The target was adenosylcobinamide kinase from Pseudobutyrivibrio.

Target sequence: MVLVVGGSYQGKTDYASENFSNANCLNHLHLFIKERLEAGKIQQEILEEIRAIVTDGDWVIISDEIGNGVVPQQEFDRQWREVTGRILISLAKEATEVYKVVCGIAVKVK

Starting nanobody (VHH) binder: QVQLVETGGGLVQPGGSLRLSCTASGFISSMDVMTWYRQAPGKQRELVAVISLGRGNTNYTDSVRGRFTISRDNTKNMVYLQMNSLKPEDTAVYYCNVFGSSSWGQGTQVTVSS

All structures and effects described here were computational predictions, and none was confirmed by experiment.

The first candidate carried R55G in CDR2 of the binder, where the arginine had rested against target N22, A23 and N24 and hydrogen-bonded to the backbone of N22. It was predicted to bind about as tightly as the starting design, which remained the parent, the best design so far. Glycine only grazed target N24, while binder N57 gained a hydrogen bond to the backbone of target D56. The arginine's contacts were apparently either of little value or readily offset.

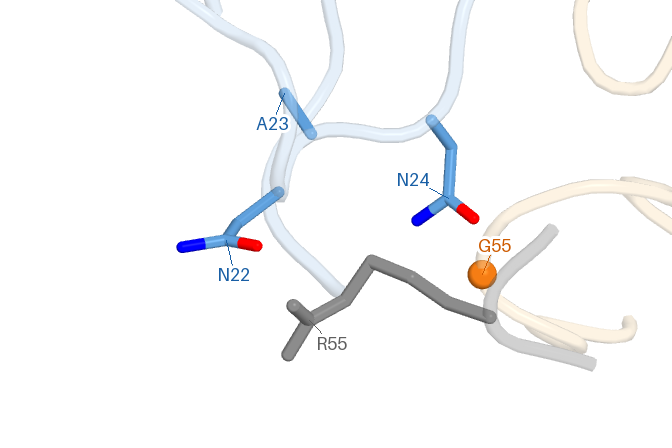
The R55G replacement beside target N22, A23 and N24, with the old side chain in gray, the new residue in orange and the target residues in blue. The close-ups each come from a single predicted structure, whose polar contacts are dashed; some don't hold up in repeat predictions, and the text doesn't count them.

In CDR3, F99M replaced a phenylalanine that lay against target L26, N27, L29, F32 and I53, a largely hydrophobic patch. Predicted binding was essentially unchanged, and the parent was kept. Methionine still reached target L26, F32 and I53, and binder L47 came into contact with F32, although binder V33 lost its contact with L26. A flexible nonpolar chain seemed able to cover enough of the patch to stand in for the ring.

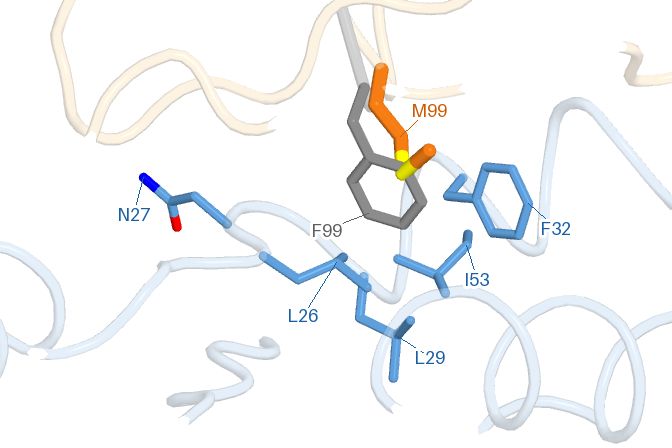
F99M shown with target L26, N27, L29, F32 and I53.

The replacement V33I lengthened a CDR1 valine that sat against target L26 and W59, both in strands. This candidate was predicted to bind far more weakly and was discarded. No reliable bound arrangement emerged, so the contacts of isoleucine could not be assessed. Because both residues are nonpolar and beta-branched, a plausible inference was that the site had no room for the additional carbon.

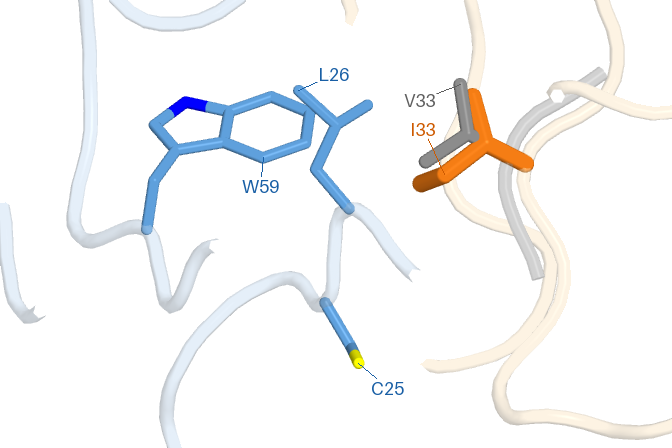
V33I and the neighbouring target residues C25, L26 and W59.

With F99V, a short branched side chain took the place of the ring that touched target L26, N27, L29, F32 and I53. The candidate was predicted to bind much as the parent did and was not carried forward. Valine retained only target L26 and F32, but binder Y37 now met target R36, and binder S52 met target W59. Partial nonpolar coverage of the patch may have sufficed, perhaps helped by these adjustments elsewhere.

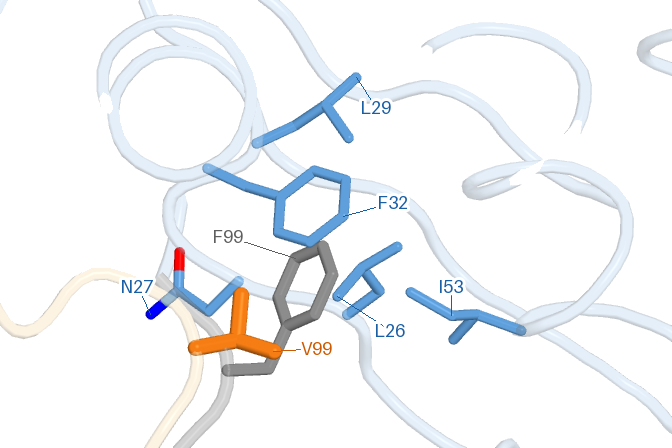
F99V among target L26, N27, L29, F32 and I53.

Another candidate, F99E, put a carboxylate where the binder's phenylalanine had faced target L26, L29, F32 and I53 and adjoined N27. It was predicted to bind much more weakly, and the parent stood. The complex could not be modelled with confidence, leaving no new contacts to examine. The likely difficulty was the cost of stripping water from a charged group among hydrophobic side chains that offered it no partner.

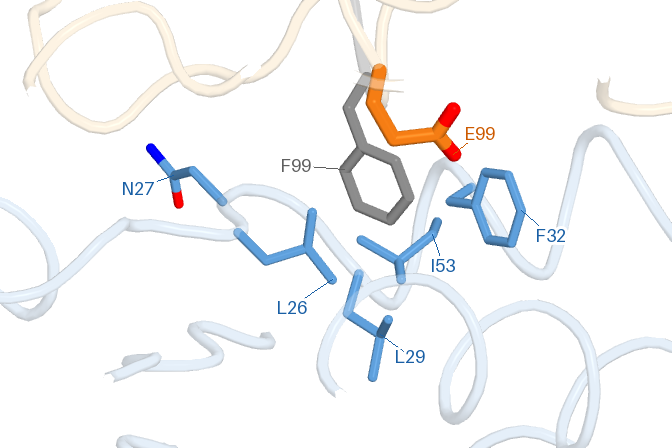
The F99E variant laid onto the parent's pose, with target L26, N27, L29, F32 and I53.

F99W enlarged the aromatic ring that contacted target L26, N27, L29, F32 and I53. The prediction was that it would bind more weakly, so phenylalanine stayed. Tryptophan touched the same residues and added a hydrogen bond to the backbone of target N27, so the contacts alone did not explain the loss. The bulkier indole may have fitted the patch with some strain.

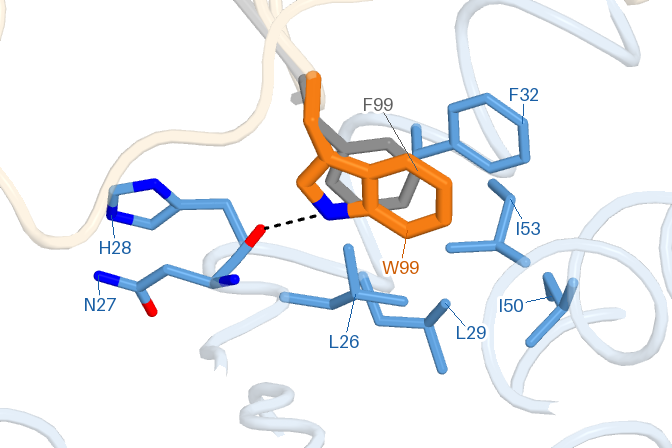
F99W with target L26, N27, H28, L29, F32, I50 and I53.

At the adjacent CDR3 position, G100S added a side chain to a glycine that only brushed target N27, H28, L31 and F32. No appreciable change in binding was predicted, and the parent was retained. Serine settled against target H28, while binder Q44 hydrogen-bonded to the backbone of target G40 and binder N57 to target N24. The position appeared to have room for a small side chain without benefiting from it.

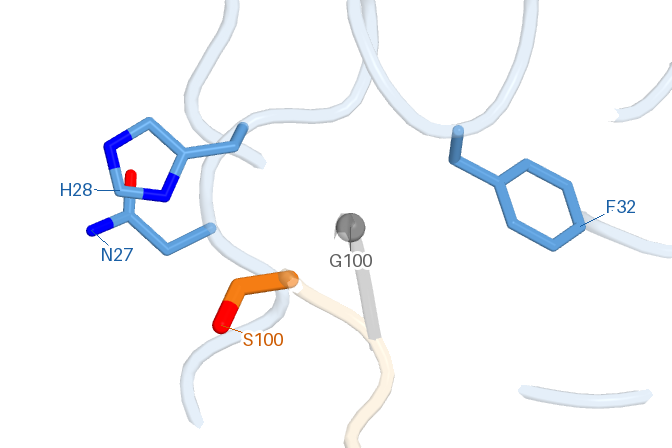
G100S next to target N27, H28 and F32.

The CDR2 replacement N59E introduced a negative charge where asparagine had hydrogen-bonded to the backbone of target A52, in a helix. This candidate was predicted to bind neither more tightly nor more weakly and was set aside. Glutamate lacked that bond and lay near the like charge of target D56, and binder R55 drew away from target A23. These seemingly unfavorable changes did not account for the neutral result, although the original bond may have contributed little.

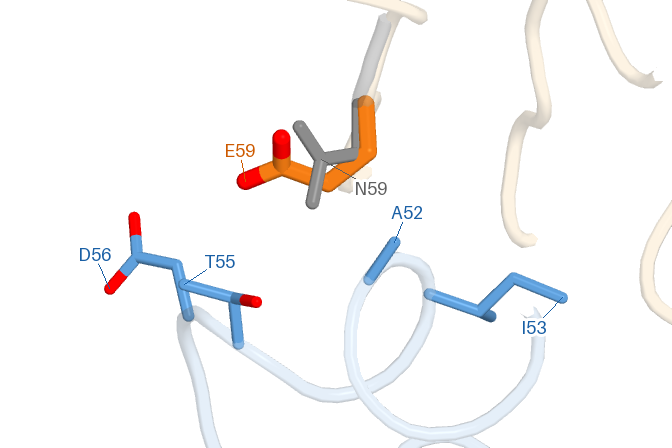
N59E near target A52, I53, T55 and D56.

Also in CDR2, N57G removed a side chain that had leaned on target N24, a strand residue. The candidate was predicted to bind far more tightly and became the parent. The backbone of binder G57 now hydrogen-bonded to target N24. Binder N59 exchanged its bond to the backbone of target A52 for bonds to the backbones of I53 and D56, while binder R55 lost its bond to target N22 and its contact with A23. The gain probably came from the loop settling differently, with its own main chain engaging N24.

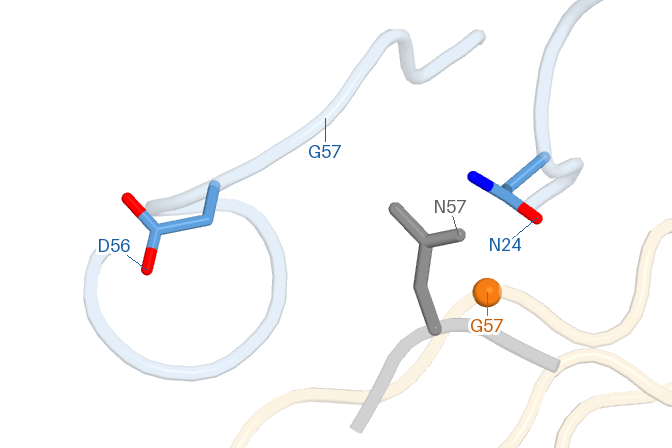
Binder replacement N57G with target N24, D56 and G57.

On this parent, N59M replaced the asparagine that now touched target I53 and D56 and hydrogen-bonded to their backbones. It was predicted to bind more tightly, making N57G/N59M the parent. Methionine lay against target I53 without those bonds. Binder L47 gained contact with target E49, and binder R55 recovered its interactions with target N22 and A23, whereas binder R65 lost a salt bridge to target D56 and binder F99 lost contact with target N27. Nonpolar contact with I53 may have been worth more than polar interactions that had to compete with water.

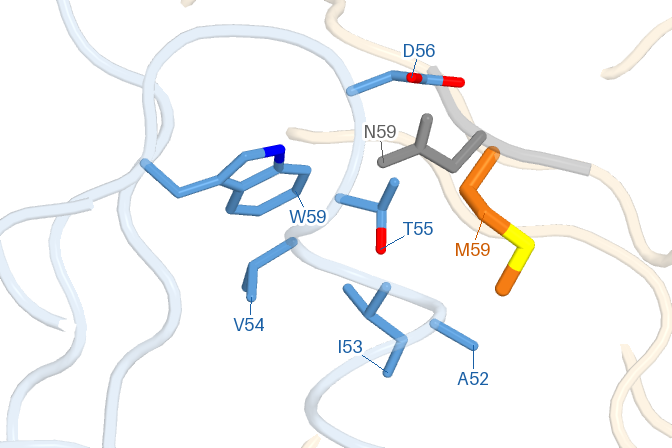
Binder replacement N59M with target A52, I53, V54, T55, D56 and W59.

In CDR1, M31L exchanged a methionine that contacted target T13, S17 and C25 for a branched residue of similar size. Predicted binding stayed level with that of the parent, which was kept. Leucine touched the same target residues, suggesting that this site accepted a medium-sized nonpolar side chain with no particular need for sulfur or an unbranched shape.

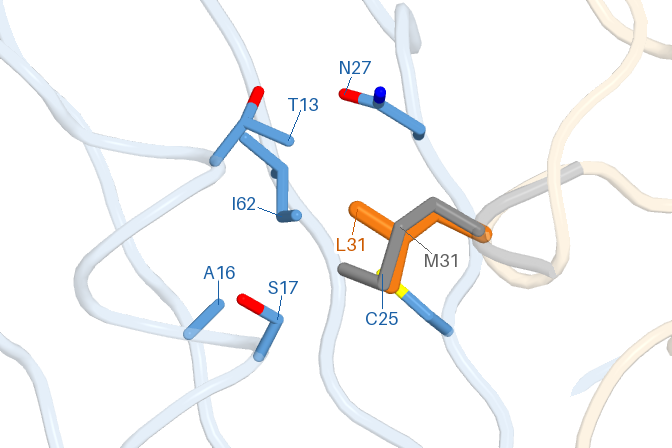
M31L surrounded by target T13, A16, S17, C25, N27 and I62.

G57S placed a small polar side chain on the binder glycine whose backbone hydrogen-bonded to target N24. The resulting candidate was predicted to bind more weakly and was dropped. Serine bonded to N24 through its side chain, but the main-chain bond disappeared. Binder L47 also lost target E49, while binder F99 regained target N27. A side-chain bond was apparently a poor substitute for the backbone interaction, perhaps because it seated the loop differently.

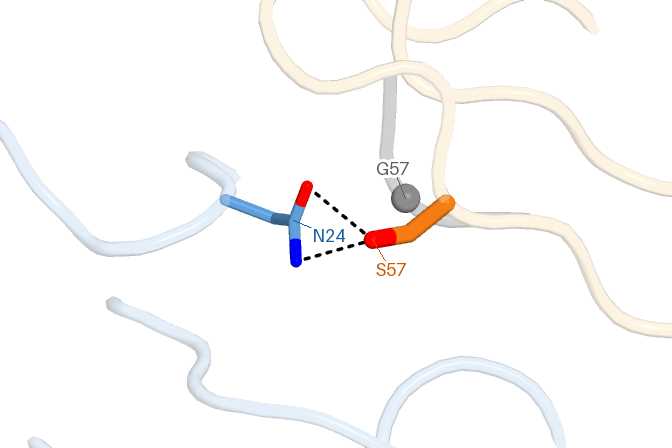
G57S beside target N24.

The replacement S30R put a long, positively charged side chain at a CDR1 position where serine had made no consistent contact with the target. It left predicted binding about the same and was not adopted. Arginine found no lasting partner either, presumably because this position lay outside the contact surface.

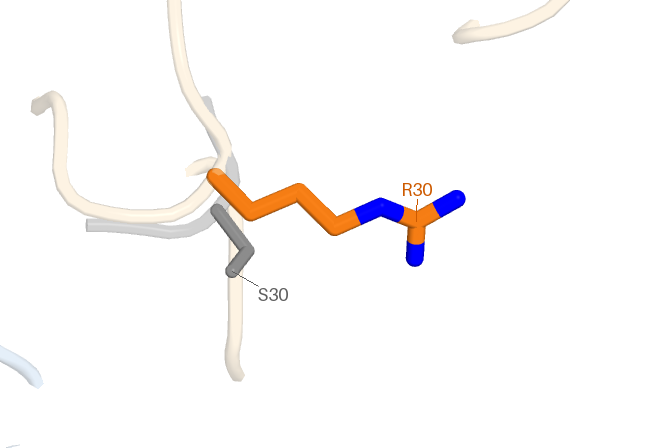
S30R, with no target residue close enough to be drawn.

V33T swapped a methyl group for a hydroxyl on the binder valine that rested on target L26 and W59. This candidate was predicted to bind more tightly, and V33T/N57G/N59M became the parent. Threonine preserved those contacts and hydrogen-bonded to the backbone of target C25. Nearby, binder M31 reached target A16, binder S52 bonded to the backbone of target A23, and binder R55 formed a main-chain bond with the backbone of target N22. Unlike isoleucine, threonine kept roughly the size of valine, which probably let it satisfy a polar group on the target strand without crowding the site.

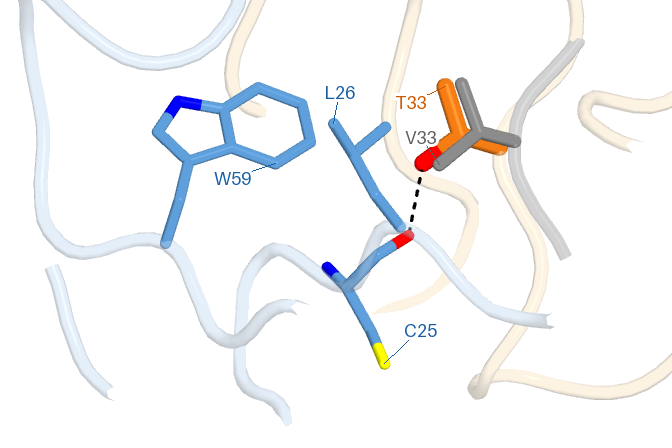
V33T against target C25, L26 and W59.

With G57W, a large aromatic residue replaced the binder glycine that bonded through its backbone to target N24. The candidate was predicted to bind more weakly than the parent and was not retained. Tryptophan spread over target N24, D56 and W59, but the backbone bond was lost. Binder T33 and S52 both lost contact with target W59, and S52 no longer bonded to target A23. New framework interactions, from binder Y37 to target R36 and from binder R45 to target E35, did not make up the difference. The indole seemed to have gained its contacts by displacing more useful ones.

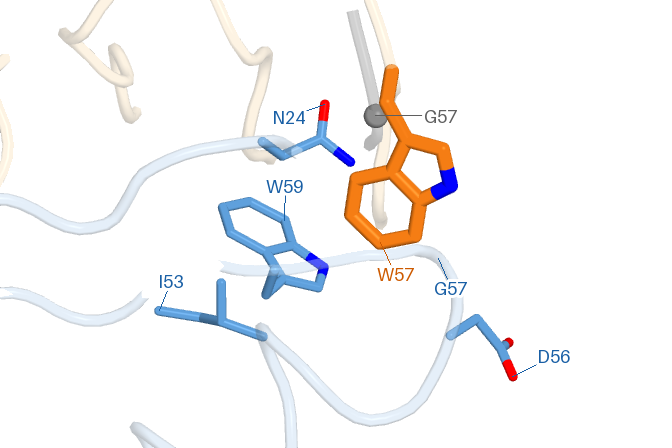
Binder replacement G57W with target N24, I53, D56, G57 and W59.

R55Y altered the binder arginine that, in this parent, formed main-chain hydrogen bonds with target N22 and A23, touched A23 and N24, and made a salt bridge with D58. Binding was predicted to be comparable, so arginine remained. Tyrosine lay against target N22 and N24 without those polar interactions, and binder S52 lost its bond to target A23 and its contact with W59. As with the earlier glycine replacement, the result suggested that position 55 mattered less than its contacts implied.

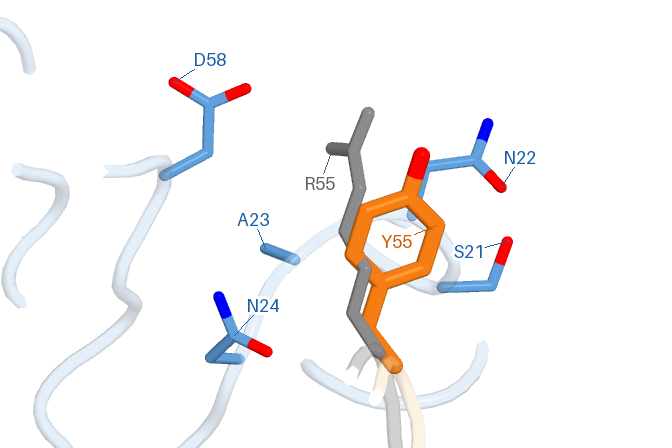
R55Y alongside target S21, N22, A23, N24 and D58.

G57D introduced a short acidic side chain at the binder glycine whose main chain bonded to target N24. It was predicted to bind about as tightly as the parent, which was kept. Aspartate preserved the backbone bond and also touched and hydrogen-bonded to N24 through its side chain. Binder M59 gained contact with target A52, while the bonds from binder S52 to target A23 and from binder R55 to target N22 were lost. Glycine and aspartate shared the backbone bond that asparagine, serine and tryptophan lacked, suggesting that this bond mattered more than the absence of a side chain.

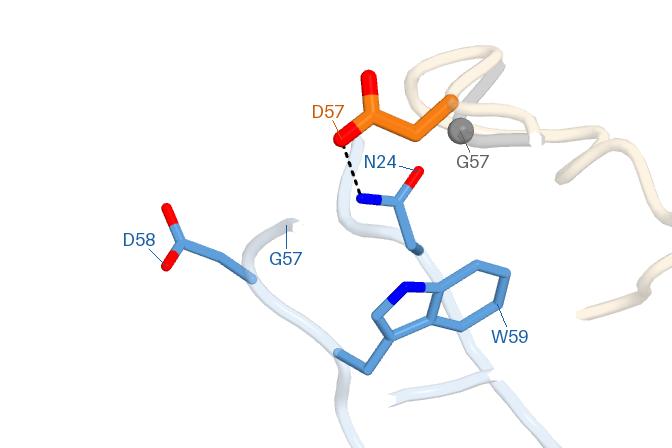
Binder replacement G57D with target N24, G57, D58 and W59.

The best design overall was V33T/N57G/N59M, which had a confidently modelled interface and was predicted to bind far more tightly than the starting nanobody.

Final sequence: QVQLVETGGGLVQPGGSLRLSCTASGFISSMDTMTWYRQAPGKQRELVAVISLGRGGTMYTDSVRGRFTISRDNTKNMVYLQMNSLKPEDTAVYYCNVFGSSSWGQGTQVTVSS

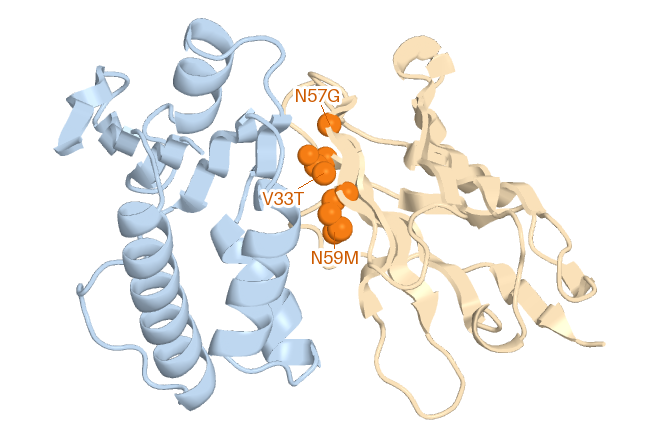
The whole final complex, with the target in pale blue, the binder in pale orange and the side chains that differ from the start as orange spheres.

Taken together, the predictions favored a binder that hydrogen-bonded to the target strand at N24 and C25 while covering the nonpolar surface of target L26, L29, F32, I53 and W59. Binder position 57 was best served by a residue that let its backbone reach N24, as glycine and aspartate did. Position 33 favored a small threonine able to bond to the target backbone, and position 59 a methionine against target I53. Position 99 called for a hydrophobic side chain, with phenylalanine, methionine and valine performing alike, and position 31 accepted methionine or leucine. Binder framework residues Y37, Q44, L47 and W104 extended the interface over target E35, K41, E49 and I53, although their contributions were not tested.

The predictions disfavored added bulk at binder position 33, a negative charge or a larger ring at 99, and residues at 57 that gave up the backbone bond. The replacements tried at 30, 55 and 100 offered no advantage, and additional contacts did not by themselves mean tighter predicted binding.